Q: The target is a DUF3081 domain-containing protein from an unclassified Shewanella, and the starting design is a 91-residue minibinder.

Target: MHNELDIRWALSVAGKIRDQGTLISNSDDPTLEYRLGTITLETDIDGYTIKLTDGRAKLTLFFHHKYELEYPDVTAMEGFMARLHELDKQSLE

Starting design: NKNKKKIYEASSSEEEELESLRDILEFNLITYLERGGKSEKYKKGLENMLEEIVKLSRKLKDYRRIIRRIKKIDGERADEIYEYLIKLINQ

Predicted structure:
């Protein structure tokens, strides 16, 4: 069902952003930010979270097999998910 | 027009939860090593994650999967994380 996120899939997209994106955060902090296209990946080791956002919608992955999806409206959420799926389909190596 | 939030707790077995913990640990370990493996704060976070993983691994009698994950992520800095894992397992 389209209403349930696969956390392992989301982590694989995050991995592509980390590996092929541009690091845009300070290197000495517990948080790191990477950008690939319009998606920003933020990792926070102290908070045990991994976040993906396109500036309108935000997906937060928690350590204990939970996630939060925040968006202002359905259009923003659908656009965000489409952009994640597009990154997933790209061969970015 | 307030932001909508949907929090999902995966209704999952302890085995699925443990696999998710291993996935998150692996993601962060790779990130740590790509950054040179020098941040003590990042290393402490990885150690804390390992403590939770080992606790559940002990309950489920499955240390093999986390050992294999860490060994696969080869690198000199990973040896410190591997040694900490072995220390936790032997407690």
């Amino acid at each position: 069902m389209h209403n349930e996120l696969d956390i392992r899939w989301a982590l694989s997209v995050a991995g592509k952003i980390r590996d092929q994106g541009t690091l845009i955060s300070n290197s000495d902090d517990p948080t790191l930010e990477y950008r690939l296209g319009t998606i920003t990946l933020e990792t926070d080791i102290d908070g045990y979270t991994i976040k993906l956002t396109d500036g309108r919608a935000k997906l937060t992955l928690f350590f204990h097999h939970k996630y939060e999806l925040e968006y202002p409206d359905v259009t923003a959420m659908e656009g965000f998910m489409a952009r994640l799926h597009e990154l997933d389909k790209q061969s970015l190596e | 027009n307030k932001n909508k939030k949907k929090i999902y707790e995966a209704s999952s077995s302890e085995e699925e939860e443990l696999e998710s913990l291993r996935d998150i640990l692996e993601f962060n370990l790779i990130t740590y090593l790509e950054r040179g493996g020098k941040s003590e704060k990042y290393k402490k976070g990885l150690e804390n994650m390992l403590e939770e993983i080992v606790k559940l691994s002990r309950k489920l009698k499955d240390y093999r999967r986390i050992i294999r994950r860490i060994k696969k992520i080869d690198g000199e800095r990973a040896d410190e994380i591997y040694e900490y894992l072995i220390k936790l397992i032997n407690q």

How does the binder sit?

A: Every structure and effect described here is predicted, and none is measured. The binder's first strand pairs with a target strand, with Lys4, Lys6 and Tyr8 making backbone hydrogen bonds to target Tyr71, Leu69 and Tyr67. The following loop passes target His65.

On the binder's first helix, Glu19 and Asp23 form salt bridges with target Arg8, and Phe27 sits in a pocket between a target helix and neighbouring strands. The second helix lies against target Ile45, Tyr48 and Phe63.

Q: Binder Tyr8 lies on target Tyr67, while first-helix Asp23 and Ile30 meet target Arg8 and Arg18. Do Tyr8→Phe, Asp23→Glu and Ile30→Gly together improve complementarity?

A: No, predicted binding worsens. Phe8 and Glu23 keep the old contacts, but Gly30 hardly reaches target Arg18. Glycine may cost both packing and helix stability, though its effect is not isolated.

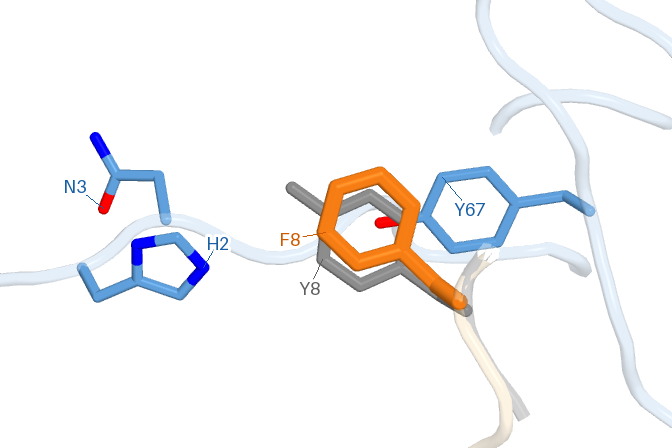
Tyr8→Phe near target Tyr67, with the old side chain gray, the new one orange and target residues blue. The close-ups each come from a single predicted structure, whose polar contacts are dashed; a bond that most other predictions lack is treated as absent in the text.

Q: Binder Phe27 touches target Leu11, Ala14, Gly15, Arg18, Leu41, Thr43 and Ile50. What does Phe27→Glu do to affinity?

A: It lowers predicted affinity sharply, and the binder can no longer be placed reliably. Burying a charge in this largely hydrophobic pocket is probably costly.

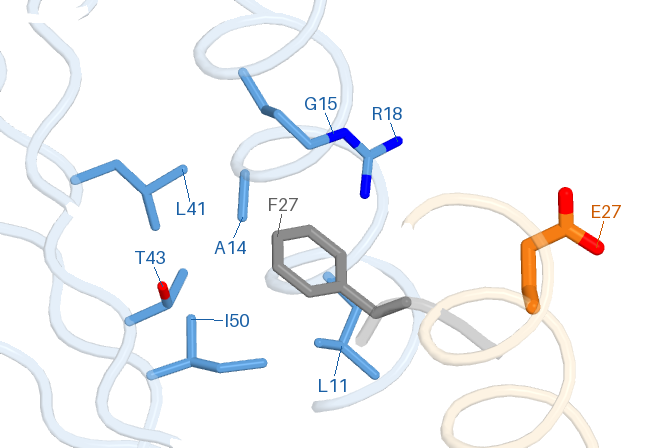
Phe27→Glu laid onto the earlier pose, near target Leu11, Arg18 and Ile50.

Q: Ile7, on the binder's strand, rests against target Glu68. Should I expect Ile7→Leu to leave binding intact, or change it?

A: Expect it to stay about intact. Leu7 meets target Phe62 instead, apparently an even trade. The starting design remains the running best.

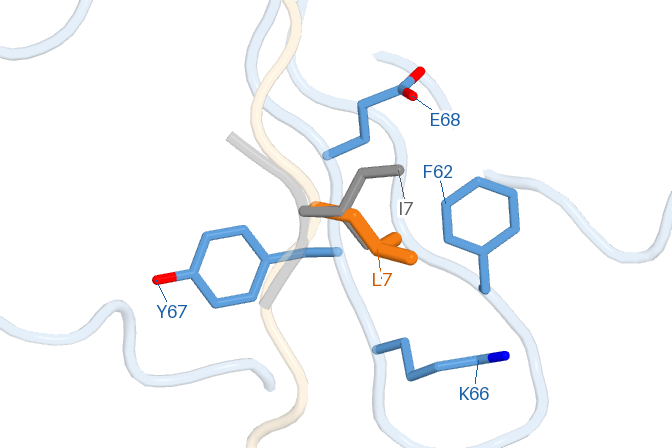
Ile7→Leu near target Phe62 and Glu68.

Q: Binder Ala10, in the loop, touches target His65, Phe27 fills the pocket, and second-helix Met49 touches target Ile45, Tyr48 and Phe63. Characterise the outcome of Ala10→Gln, Phe27→Asp and Met49→Val.

A: Greatly impaired binding is predicted, with no dependable pose to read contacts from. An acid in the pocket is again a plausible cause, but the other mutations may contribute.

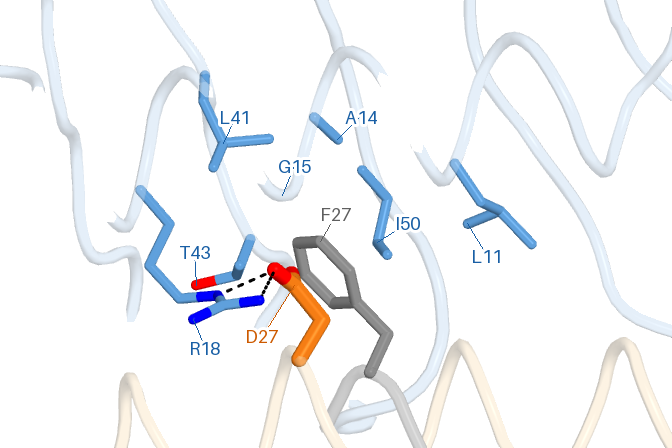
Phe27→Asp with target Leu11, Arg18 and Ile50.

Q: On the binder's second helix, Tyr42 touches target Ile45, and Glu52 touches target Phe63 and hydrogen-bonds to target His64. Do Tyr42→Arg and Glu52→Arg, with Phe27→Tyr in the pocket, improve the fit?

A: No, modelled binding is far worse. Tyr27 hydrogen-bonds to target Thr43, and Arg42 to the backbone of target Thr43 and Asp44. Arg52 lies against target Tyr48 and Phe63 without the old hydrogen bond. The new bonds may not repay the cost of burying polar groups.

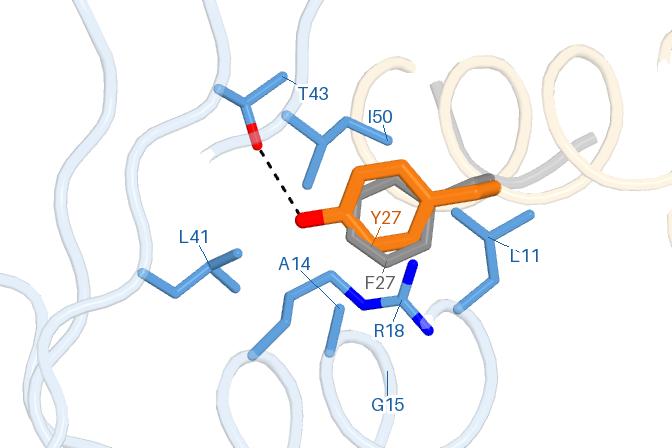
Phe27→Tyr among target Arg18, Thr43 and Ile50.

Q: Tell me what Phe27→Tyr alone, in that same pocket, does to affinity.

A: It lowers predicted affinity. Tyr27 hydrogen-bonds to the backbone of target Leu11 and Gly15 but loses packing against target Leu11, Leu41 and Thr43. The pocket seems to take a hydroxyl poorly. The drop is smaller than before, suggesting that one or both arginines add harm.

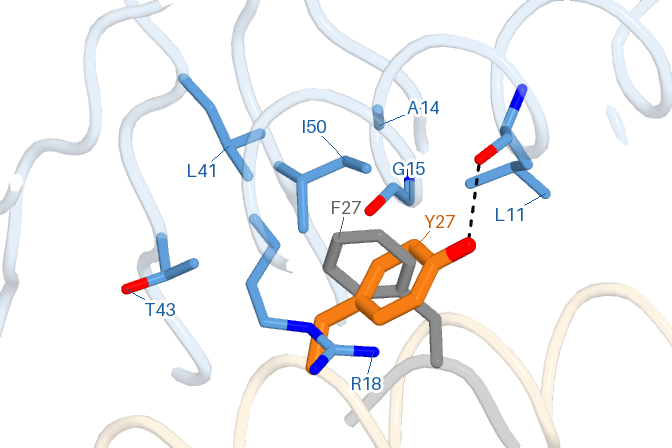
Phe27→Tyr among target Leu11, Gly15 and Leu41.

Q: Arg35, late in the binder's first helix, touches target Leu23, Ser27 and Leu32. Will Arg35→Ala leave binding intact?

A: It leaves computed binding about intact. Ala35 reaches only target Leu32, so the arginine's wider contacts seem to add little. The mutation is not kept.

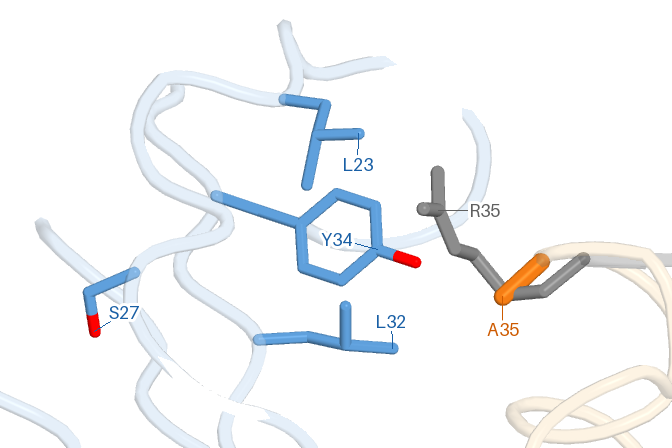
Arg35→Ala near target Leu23, Ser27 and Leu32.

Q: Leu21, on the same helix, lies against target Phe63. Characterise the outcome of Leu21→Glu.

A: Improved binding is predicted, and this becomes the running best. Glu21 hydrogen-bonds to both the backbone and side chain of target His64, while binder Ile24 shifts from target Phe63 to target Tyr48 and Leu61. The carboxylate probably satisfies polar groups on this target loop that leucine cannot.

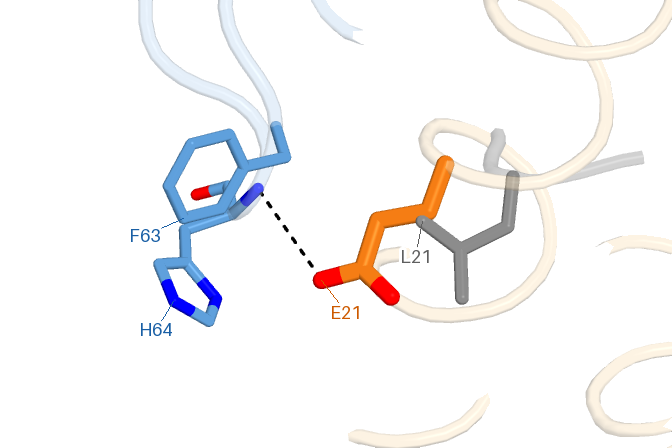
Leu21→Glu beside target Phe63 and His64.

Q: In that design, binder Ala10 touches target His65 and shares a backbone hydrogen bond with it. Does Ala10→Pro improve complementarity?

A: Yes, predicted binding improves, and Pro10 joins Glu21 in the running best. The backbone bond goes, but the ring rests on target His65 and Tyr67. Extra packing and a stiffer loop may outweigh the loss.

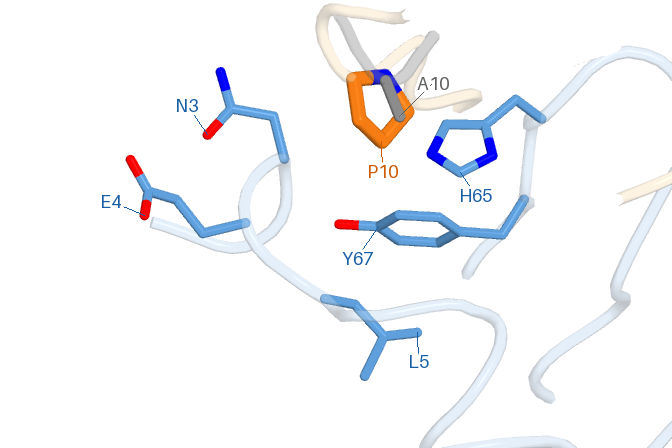
Ala10→Pro beside target His65 and Tyr67.

Q: Now the binder's first-helix Glu17 touches target His64 and His65, Arg35 touches target Tyr34, and Met49 touches target Ile45, Asp46 and Gly47. What do Glu17→Leu, Arg35→Pro and Met49→Trp do to affinity?

A: They lower predicted affinity greatly. Leu17 keeps only target His64, and Pro35 has no lasting contact. Trp49 keeps its neighbours and adds a hydrogen bond to the backbone of target Asp46. Proline may disturb the helix, but the blame cannot be apportioned.

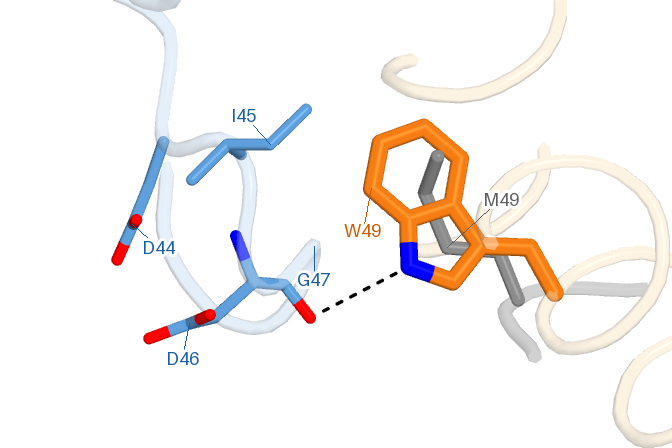
Met49→Trp against target Ile45, Asp46 and Gly47.

Q: Binder Glu34, on the first helix, has no stable contact, Arg35 meets target Tyr34, and Glu52 only grazes target Tyr48. Should I expect Glu34→Arg, Arg35→Tyr and Glu52→Leu to change binding?

A: Expect a change for the better, and all three enter the running best. Arg34 forms a salt bridge with target Asp19, although it also nears the positive target Arg18. Tyr35 covers target Leu23 and Leu32, and Leu52 settles against target Tyr48. Charge pairing and hydrophobic packing could both help, and no single mutation can be credited.

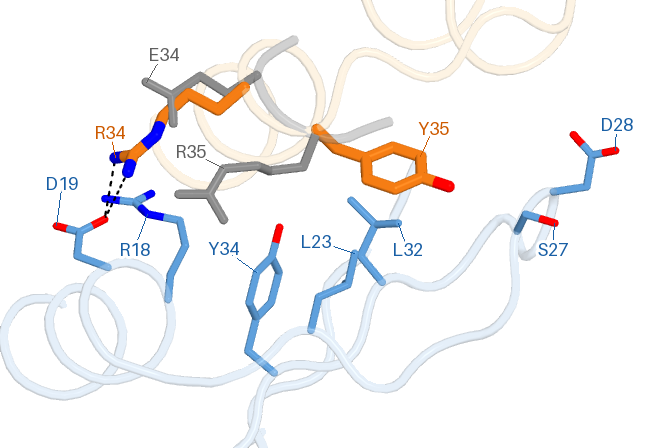
Arg35→Tyr and Glu34→Arg near target Arg18, Asp19, Leu23 and Leu32.

Q: Binder Glu19 forms a salt bridge with target Arg8. Characterise the outcome of Glu19→Tyr.

A: Essentially unchanged binding is predicted, so Glu19 stays. Tyr19 finds no regular partner. The bridge may be dispensable because binder Asp23 also pairs with that arginine.

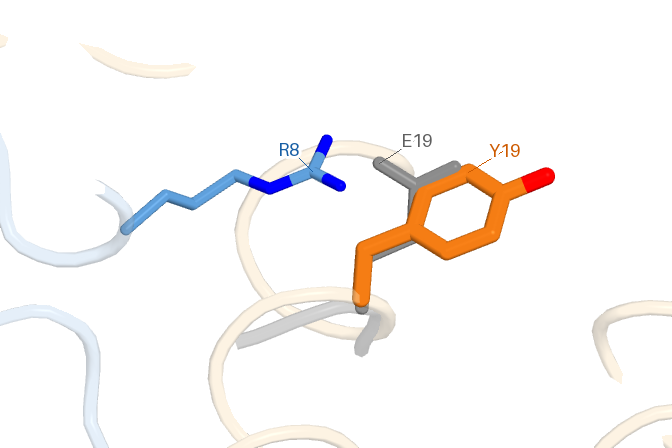
Glu19→Tyr near target Arg8.

Q: Glu9, in the binder's loop, lies against target Lys66. Does Glu9→Tyr improve the fit?

A: No, modelled binding is about the same, and the mutation is dropped. Tyr9 lies against the same lysine, suggesting that this contact needs no negative charge.

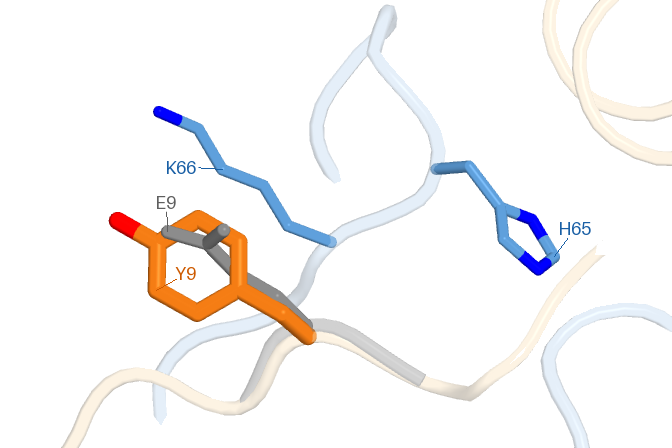
Glu9→Tyr near target His65 and Lys66.

Q: Binder Phe27 still touches target Leu11, Ala14, Gly15, Arg18, Leu41 and Ile50. Tell me what Phe27→Leu does to affinity.

A: It leaves predicted affinity about unchanged, and Phe27 stays. Leu27 reaches only target Ala14, Arg18 and Ile50. Set beside the acids and tyrosine, this suggests that the pocket needs a nonpolar side chain more than an aromatic ring.

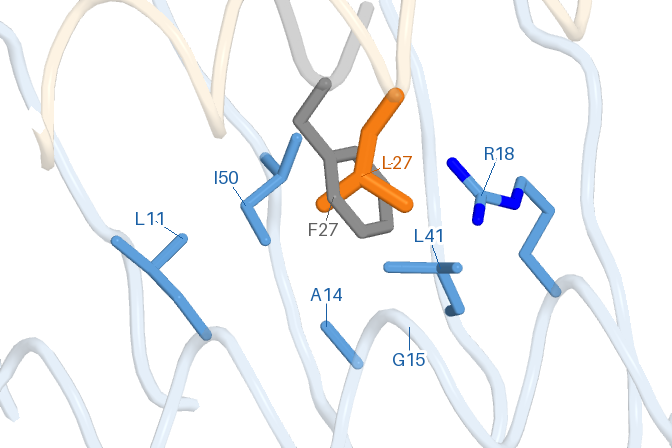
Phe27→Leu among target Ala14, Arg18 and Ile50.

Q: Binder Lys6 pairs with target Leu69 across the strands. Should Lys6→Arg leave binding intact, or change it?

A: It leaves predicted binding about intact and is not carried forward. Arg6 makes the same backbone hydrogen bond, which presumably depends little on which basic side chain is attached.

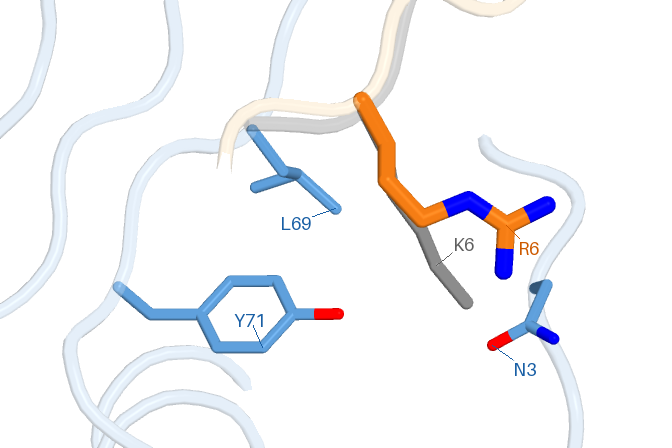
Lys6→Arg near target Leu69 and Tyr71.

Q: Back at the salt bridge between binder Glu19 and target Arg8, how would you characterise Glu19→Asn?

A: Computed binding is roughly unchanged, and the running best stands. Asn19 makes no persistent contact, another sign that this bridge contributes little.

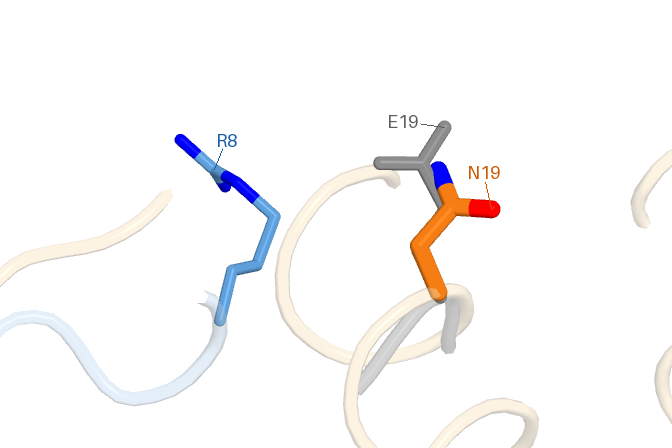
Glu19→Asn near target Arg8.

Q: Binder Asn3, just before the strand, hydrogen-bonds to target Glu70 and touches target Tyr71 and Pro72. Lys4 pairs with target Tyr71, and Glu9 meets target Lys66. Do Asn3→Lys, Lys4→Trp and Glu9→Gln improve complementarity?

A: No, predicted binding worsens. Lys3 forms a salt bridge with target Glu70 but loses its other neighbours, Trp4 keeps the strand pairing, and Gln9 adds a hydrogen bond to the backbone of target His64. Farther off, binder Tyr35 shifts and Arg34 loses its salt bridge. These losses may outweigh the gains, but which mutation is responsible is unclear.

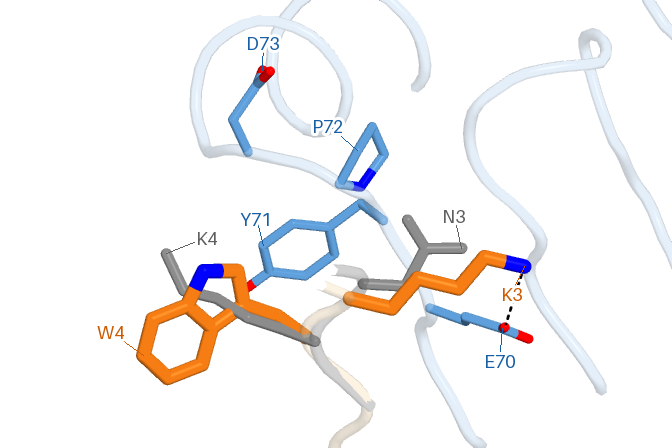
Asn3→Lys and Lys4→Trp near target Glu70, Tyr71 and Pro72.

Q: Ser12, in the binder's loop, touches target His65. What does Ser12→Pro do to affinity?

A: It lowers modelled affinity. Pro12 keeps that contact, but binder Tyr8 loses target Leu69 and Pro10 loses target Tyr67. Another proline may force the loop into a less suitable shape.

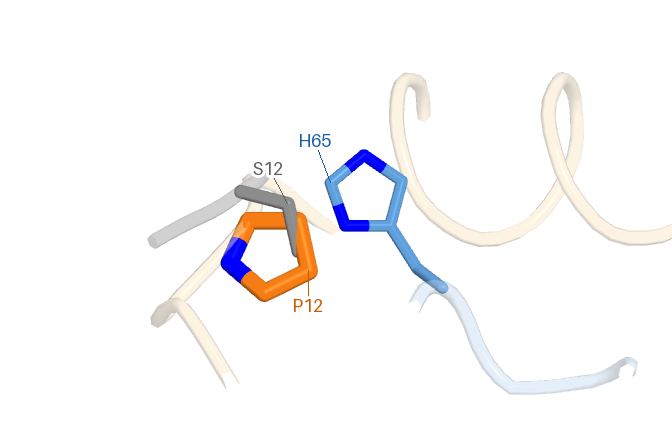
Ser12→Pro beside target His65.

Q: Ser39, in the loop between the binder's first two helices, has no consistent target contact. Should I expect Ser39→Ala to leave binding intact?

A: Expect a change for the worse. Ala39 has no consistent contact either. Elsewhere, binder Asp23 loses target Leu11 and Tyr32 gains a hydrogen bond to the backbone of target Leu32. The contacts do not clearly explain the result.

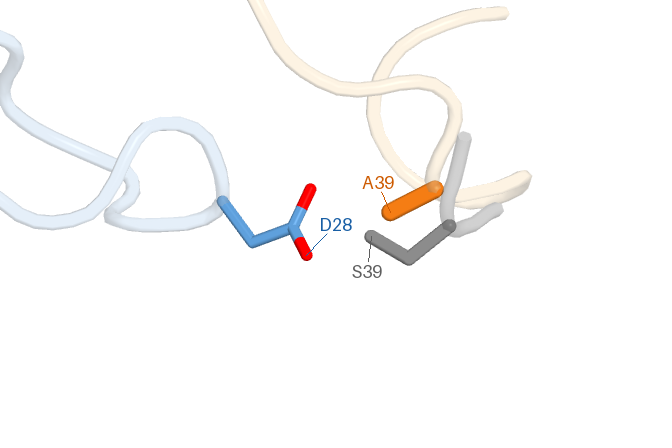
Ser39→Ala near target Asp28.

Q: Which design is best overall?

A: The one carrying Ala10→Pro, Leu21→Glu, Glu34→Arg, Arg35→Tyr and Glu52→Leu. It is predicted to bind far better than the start, and its interface is modelled with confidence.

Final design: NKNKKKIYEPSSSEEEELESERDILEFNLITYLRYGGKSEKYKKGLENMLELIVKLSRKLKDYRRIIRRIKKIDGERADEIYEYLIKLINQ

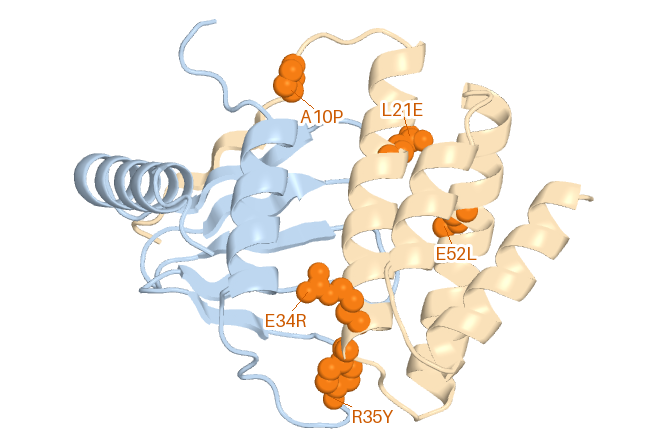
The final complex, with the target pale blue, the binder pale orange and side chains that differ from the start as orange spheres.

Q: What does this target want from a binder?

A: The predictions favor a strand whose positions 4, 6 and 8 pair with the target's backbone, and a helix that puts a nonpolar residue at 27, phenylalanine or leucine, into the pocket by target Ala14 and Ile50. They favor glutamate at 21, hydrogen-bonding to target His64, and proline at 10, against target His65 and Tyr67. As a group, they also favor arginine at 34 by target Asp19, tyrosine at 35 over target Leu23 and Leu32, and leucine at 52 on target Tyr48.

Binder positions 6, 7, 9 and 19 tolerate the single mutations tried, with no predicted gain. The predictions argue against an acid or tyrosine at 27, proline at 12 and alanine at 39. Glycine at 30 and proline at 35 are suspect too, though each appears only alongside other mutations.